Scientist: How does this 74-residue minibinder sit on its target, a sortase from Micrococcaceae?

Target: MLYPEIDADLPVQPRGVASDGQMDIPDDAAQAAWYQYGNAPADDVGTTVISAHAGSEETPVGPLYALQDAQEGEEVTVLDEAGTAHHYEVTQVEQLGKDGLDFTPYFERTGEHRLVLITCGGQWIDERGSYADNIIVVAEPLD

Starting design: RSPPVRFAEELHGYLAAGDNAKFDERIKEFRRRYGKNSHAEAVAIQLQAMRDRPEKRPKYLPQFRRLMRKLAAQ

Structure prediction before any mutation:
Amino acid sequence: MLYPEIDADLPVQPRGVASDGQMDIPDDAAQAAWYQYGNAPADDVGTTVISAHAGSEETPVGPLYALQDAQEGEEVTVLDEAGTAHHYEVTQVEQLGKDGLDFTPYFERTGEHRLVLITCGGQWIDERGSYADNIIVVAEPLD
Amino acid sequence: RSPPVRFAEELHGYLAAGDNAKFDERIKEFRRRYGKNSHAEAVAIQLQAMRDRPEKRPKYLPQFRRLMRKLAAQ
């Protein structure tokens, strides 16, 4: 996945559901996961979900740490398994607190095709005594 | 150079000199002054990792320089 405006270039792995019932995401923040039971970039409908940690032990500030700085109109590129590039434009950036998280709308398998990027976990913020919020970026296909 | 960039360079200098006590003192002031700036906080996280895991510093240094360039572009 390539997101030039935040200087992100990272591999994406197909992943399913972890033992705790949440999306399985690589421990190293330098790697992202595509939710393999969702829609693919080549699909005409539904949502492609890509997620990564904002930071990890091996990569203290991961490529997607800067998703909090994403802006509408910025371009994201995803290569599918065939090597075809799929281009998207950011249309929405959301910051969600840990309480009342509802990711259901972002896992829709119907409707117009879109890309959703999520940062999950794990930056401890000493001043807040809590983990950082999740960032959700919605992007729509460029035709 | 902007003030947060100069301060971050000072902090890196303490690590290079092996002055961990001064680093530990001064990084608190850096975060107090600039902690609401996401670019400065990213630099602080990377500097703290370089302080905590000195054996990984060669791996962390390229990313530190990338984050410093982003901070300087503010």
């Amino acid at each position: 996945m390539l997101y030039p405006e935040i200087d992100a270039d990272l591999p994406v792995q197909p992943r399913g559901v972890a033992s705790d019932g949440q999306m399985d995401i690589p421990d190293d923040a330098a790697q992202a996961a595509w939710y393999q039971y969702g829609n693919a970039p080549a699909d005409d409908v539904g949502t492609t979900v890509i997620s990564a940690h904002a930071g990890s032990e091996e990569t203290p500030v991961g490529p997607l740490y800067a998703l909090q700085d994403a802006q509408e109109g910025e371009e994201v590129t995803v290569l599918d398994e065939a090597g075809t590039a799929h281009h998207y434009e950011v249309t929405q950036v959301e910051q969600l607190g840990k309480d009342g998280l509802d990711f259901t709308p972002y896992f829709e398998r119907t409707g117009e095709h879109r890309l959703v990027l999520i940062t999950c976990g794990g930056q401890w913020i000493d001043e807040r005594g809590s983990y950082a919020d999740n960032i959700i970026v919605v992007a729509e296909p460029l035709d | 150079r902007s003030p947060p960039v100069r301060f971050a360079e000072e902090l890196h200098g303490y690590l290079a000199a092996g002055d961990n006590a001064k680093f530990d003192e001064r990084i608190k002031e850096f975060r107090r002054r600039y902690g609401k700036n996401s670019h400065a906080e990213a630099v602080a996280i990377q500097l703290q990792a370089m302080r905590d895991r000195p054996e990984k510093r060669p791996k962390y240094l390229p990313q530190f320089r990338r984050l410093m360039r982003k901070l300087a572009a503010q």

Colleague: All the structures and binding effects here are computed, not measured. Binder helices 3 and 4 surround the target's loop residues P60 and V61, with helix 3 also resting against target Y65. Around this hydrophobic patch, basic binder side chains pair with the target's E57, E58 and D7.

Scientist: The first step is R53P, replacing a loop arginine that salt-bridges target E57. Does binding drop?

Colleague: Yes, predicted binding drops sharply, and no reliable pose emerges. The bridge is gone, but proline's constraint on the loop backbone may matter more.

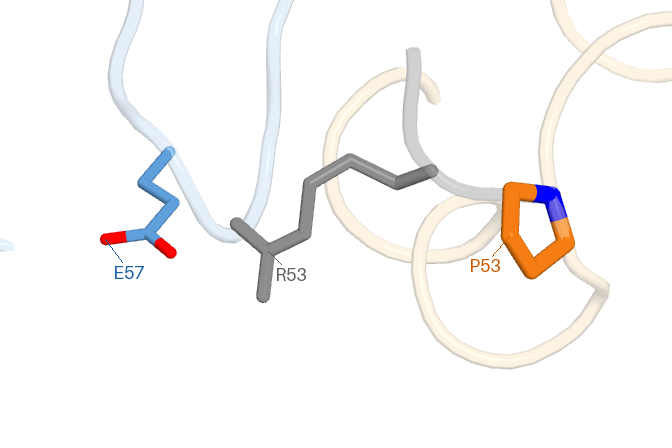
R53P is overlaid on the earlier pose near target E57, with the old side chain gray, the new one orange and target residues blue. Throughout, dashed lines are the polar contacts of just the one model drawn; the description keeps to bonds found in a majority of the models.

Scientist: In helix 4, K56 pairs with target E58. Up, down or flat after K56E?

Colleague: Far down in the prediction, with no dependable placement. An acid facing the target's acidic loop probably turns attraction into repulsion.

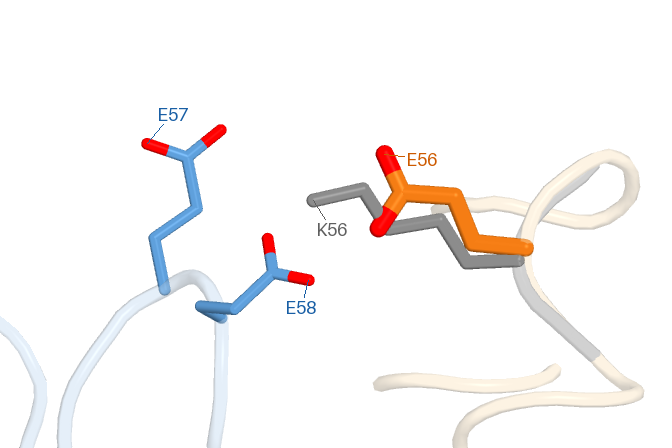
K56E is overlaid on the earlier pose beside target E57 and E58.

Scientist: A49 in helix 3 lies against target P60. Is the A49L variant stronger than the incumbent?

Colleague: No, it is predicted to be much weaker, and its pose is uncertain. There may be room for little more than a methyl group.

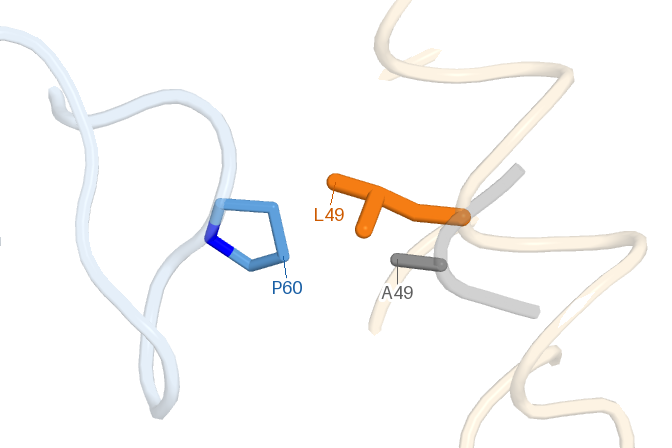
A49L is shown beside target P60.

Scientist: E41 in helix 3 grazes target Y65, and Q63 in helix 4 hydrogen-bonds to target V61's backbone. E41Q with Q63E: good idea or bad?

Colleague: Bad; modelled binding falls steeply, with no clear pose. Glutamate cannot donate a hydrogen bond as glutamine can, though either substitution could be responsible.

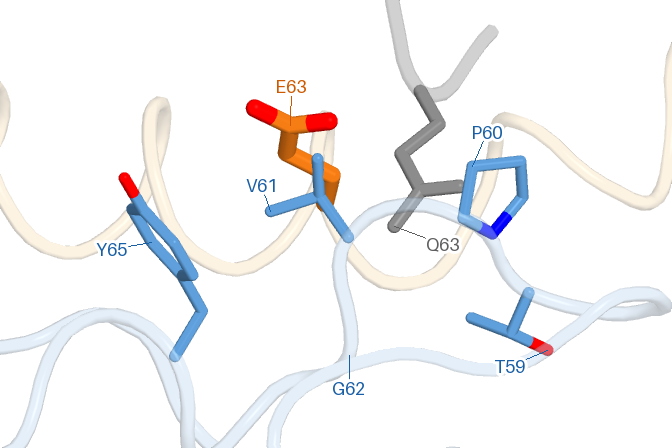
Q63E is overlaid on the earlier pose near target P60, V61 and G62.

Scientist: K59 in helix 4 salt-bridges target E58. What does K59Y, together with Q63I, do to the complex?

Colleague: It weakens it in the prediction and leaves the placement unresolved. Neither new side chain can make its predecessor's polar contact, which may explain the loss.

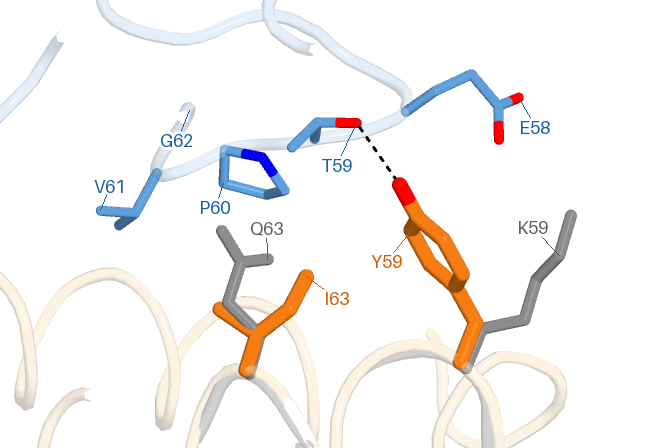
K59Y and Q63I are shown along target residues E58 to G62.

Scientist: Can Q63N alone, shortening the amide that reaches target V61, be regarded as beneficial?

Colleague: No, predicted binding is about the same, so the incumbent stays. Asparagine only brushes V61, and binder K59 loses its bridge to target E58. Neither bond seems indispensable.

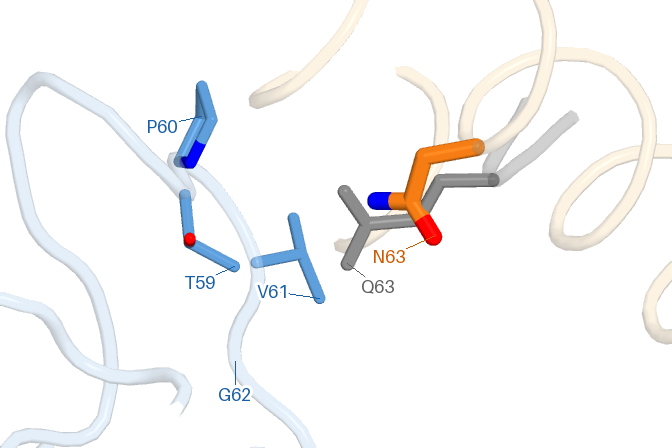
Q63N is shown near target P60, V61 and G62.

Scientist: R31 in helix 2 skims target D126 and E127, while S38 in helix 3 hydrogen-bonds to target D69. Judge R31L with S38A: does binding drop?

Colleague: Yes, the computed drop is large, with no trustworthy pose. Losing the serine hydroxyl is a plausible cause, though this step doesn't isolate it.

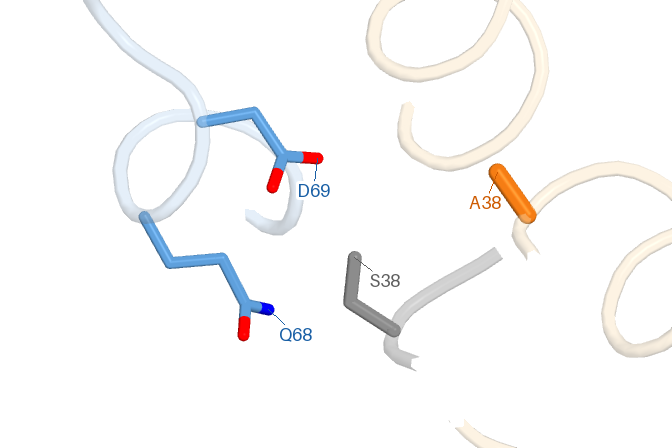
S38A is overlaid on the earlier pose beside target Q68 and D69.

Scientist: I45 in helix 3 nestles against target P60, V61, Y65 and Q123. Up, down or flat after I45K with R31P?

Colleague: Down, as modelled, and the pose shifts. Binder K45 keeps only P60 and V61, P31 makes no lasting contact, and binder H39 replaces S38 as target D69's partner. A charge in the hydrophobic patch or a proline in helix 2 could each be costly.

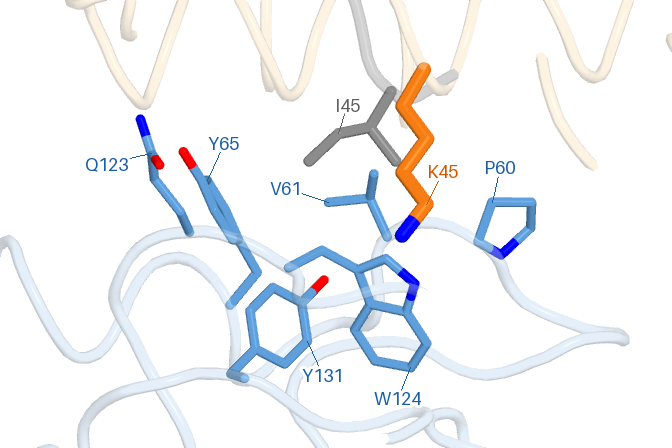
I45K is shown among target P60, V61, Y65 and Q123.

Scientist: Q46 in helix 3 rests on target P60, and Q63 bonds to target V61. Does Q46L with Q63Y bind more strongly than the incumbent?

Colleague: No, it is predicted to be weaker. Leucine touches both P60 and V61, but tyrosine loses the backbone bond and merely grazes target E58 and T59. The ring may fit poorly, though leucine could share the blame.

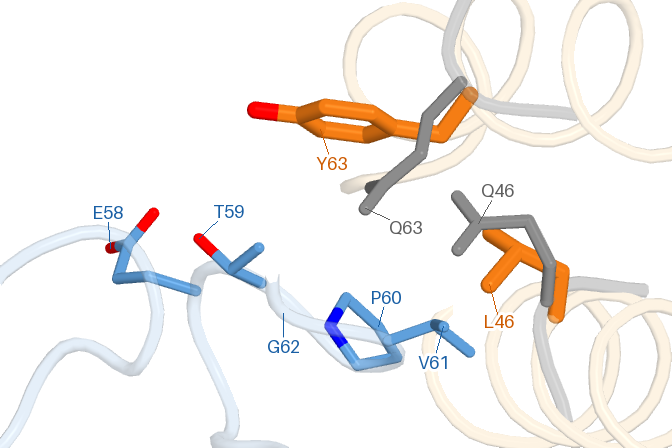
Q63Y and Q46L are shown along target residues E58 to G62.

Scientist: A42 in helix 3 meets target V61 and Y65. Y60 in helix 4 leans on target P60 and bonds to target E57's backbone. A42V with Y60V: good idea or bad?

Colleague: Bad; expected binding falls and the pose changes. Binder V42 keeps the same neighbours, while V60 loses steady contact, perhaps because it lacks the ring's reach. Their effects can't be separated.

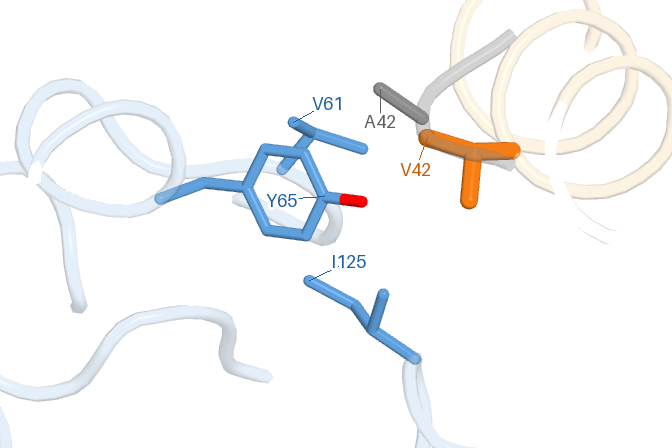
A42V is shown with target V61, Y65 and I125.

Scientist: Y60W changes that same tyrosine, and K70P replaces a helix 4 lysine that brushes target I6 and D7. What does the pair do to the complex?

Colleague: It strengthens it in the prediction, and both substitutions carry forward. Tryptophan still covers target P60 but bonds to target E58's backbone, while the new proline has no steady contact. A larger ring that can still donate a hydrogen bond may suit this loop, though the step doesn't isolate it.

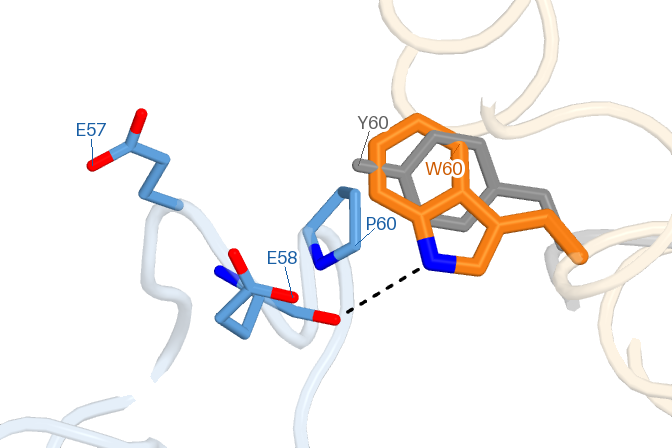
Y60W is shown with target E57, E58 and P60.

Scientist: S38 bonds to target D69, and R66 in helix 4 holds target D7 by a salt bridge and a backbone hydrogen bond. Is S38P with R66G beneficial?

Colleague: No, it is predicted to be highly detrimental, with no settled pose. Both polar side chains disappear, and either replacement could also disturb its helix.

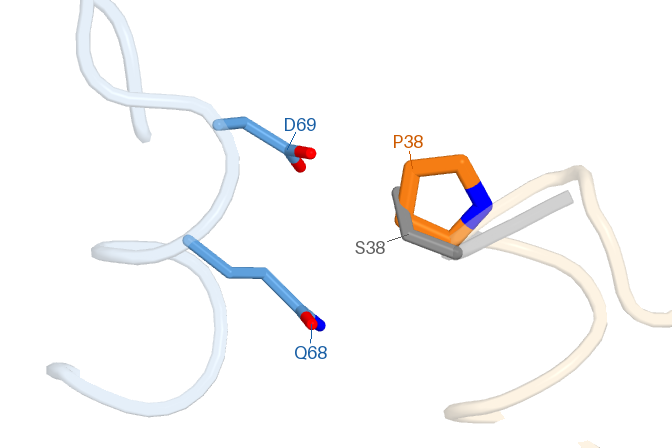
S38P is shown beside target Q68 and D69.

Scientist: I45 now contacts target P60, V61 and Y65. Judge I45L: does binding drop?

Colleague: Yes, modelled binding drops heavily. Leucine keeps V61 and Y65 but loses P60. Since the two side chains are isomers, branching shape seems to matter beyond hydrophobicity.

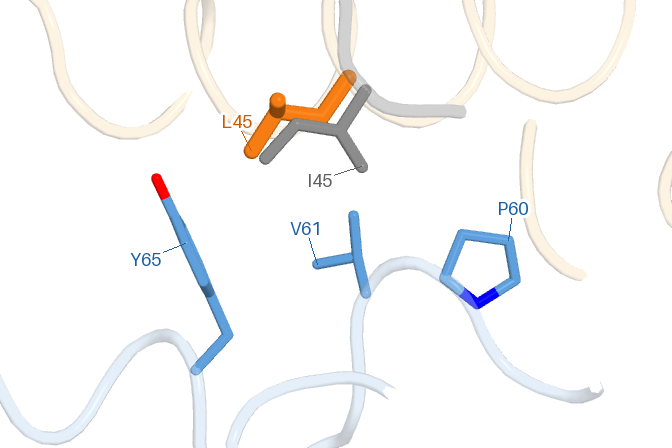
I45L is shown against target P60, V61 and Y65.

Scientist: A42 sits against target V61 and Y65, and R69 in helix 4 just reaches target D7. Up, down or flat after A42E with R69K?

Colleague: Down, by prediction. Glutamate keeps the packing but approaches target D69, suggesting repulsion. The lysine makes no regular contact, which could also contribute.

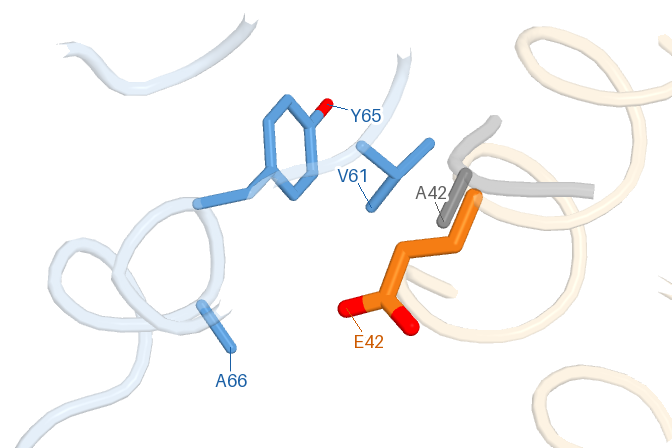
A42E is shown with target V61, Y65 and A66.

Scientist: R53 now bridges target E57 and E58, while binder P58 in helix 4 has no steady contact. Is R53Q with P58E stronger than the incumbent?

Colleague: Yes, it is predicted to be stronger and becomes the incumbent. Glutamine only skims target E57, and the binder's new E58 has no lasting target partner, so the contacts don't explain the gain. The arginine's bridges do appear dispensable, pointing to proline as the trouble in R53P.

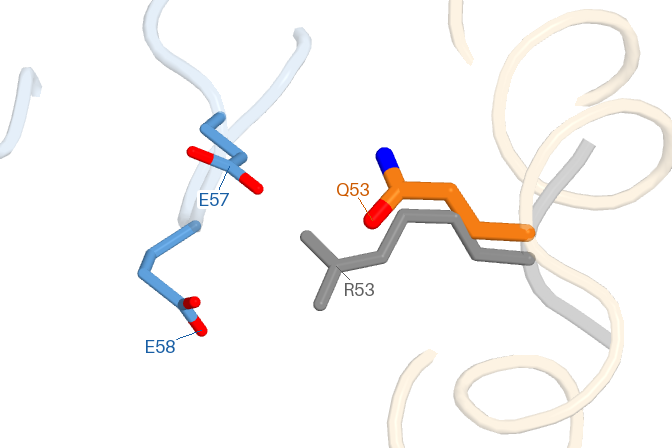
R53Q is shown near target E57 and E58.

Scientist: Binder P70 has no steady hold on the target. P70K, restoring the lysine: good idea or bad?

Colleague: Good; computed affinity rises, and the substitution is kept. Lysine lightly touches target I6 and D7, while binder S38 gains a backbone hydrogen bond to target Y65 and packing against target Q68. Removing proline may steady helix 4. This also suggests that tryptophan drove the earlier paired gain.

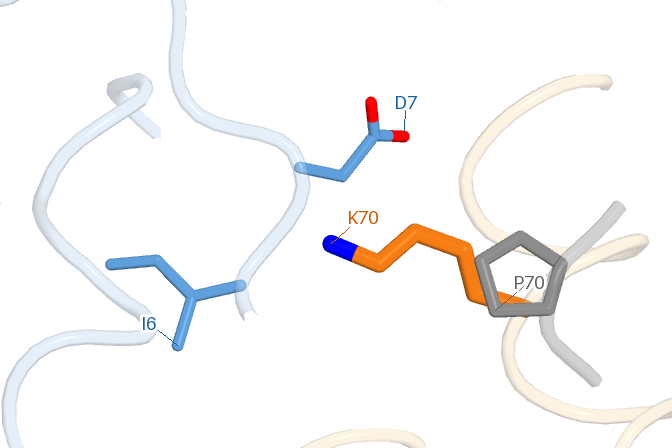
P70K is shown near target I6 and D7.

Scientist: S38 thus engages target Y65, Q68 and D69. Can S38N be regarded as beneficial?

Colleague: No, it is detrimental to predicted binding. Asparagine retains Q68 and D69 but loses the backbone bond to Y65. The smaller serine probably lets the helix sit closer.

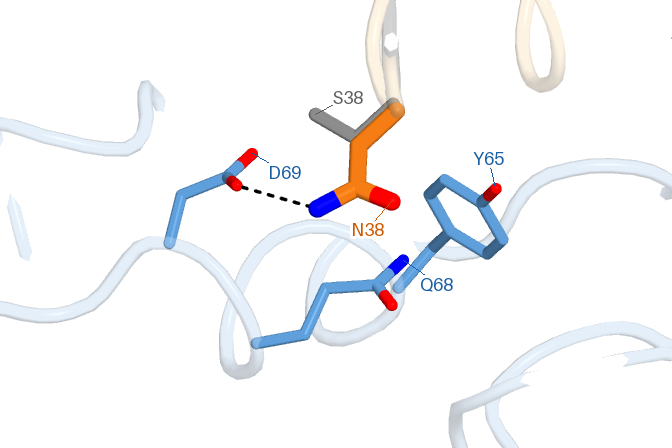
S38N is shown with target Y65, Q68 and D69.

Scientist: Which design comes out best overall?

Colleague: The one carrying R53Q, P58E and Y60W. It is predicted to bind far better than the start, with a confidently modelled interface.

Final design: RSPPVRFAEELHGYLAAGDNAKFDERIKEFRRRYGKNSHAEAVAIQLQAMRDQPEKREKWLPQFRRLMRKLAAQ

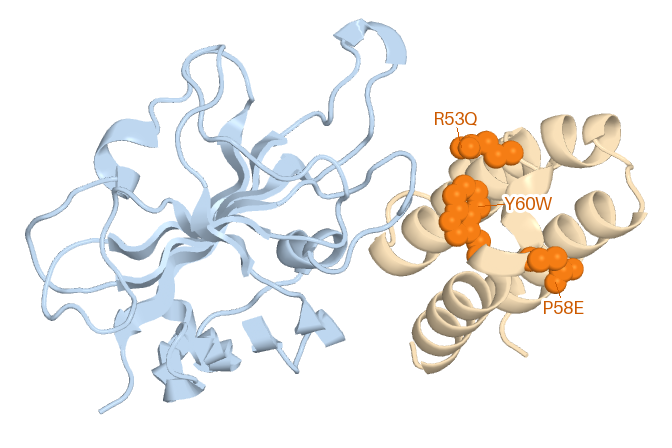
The final complex has the target in pale blue and the binder in pale orange, with side chains that differ from the start as orange spheres.

Scientist: What does this target want from a binder?

Colleague: The predictions favor a close fit around target P60, V61 and Y65. On the binder, that means small alanines at 42 and 49, isoleucine at 45 and tryptophan at 60, with Q46 and L67 completing the packing. At the rim, they favor serine at 38 for target D69 and positive K56 and R66 for target E58 and D7, though R66 is never changed alone. An amide suits binder position 63, while the salt bridges from 53 and 59 appear optional.

They disfavor extra bulk at 49, altered branching at 45, an acid at 56 and proline at 53. Proline at 70 also costs predicted binding, and paired substitutions warn, less firmly, against an acid at 42, a charge at 45 or a small residue at 60.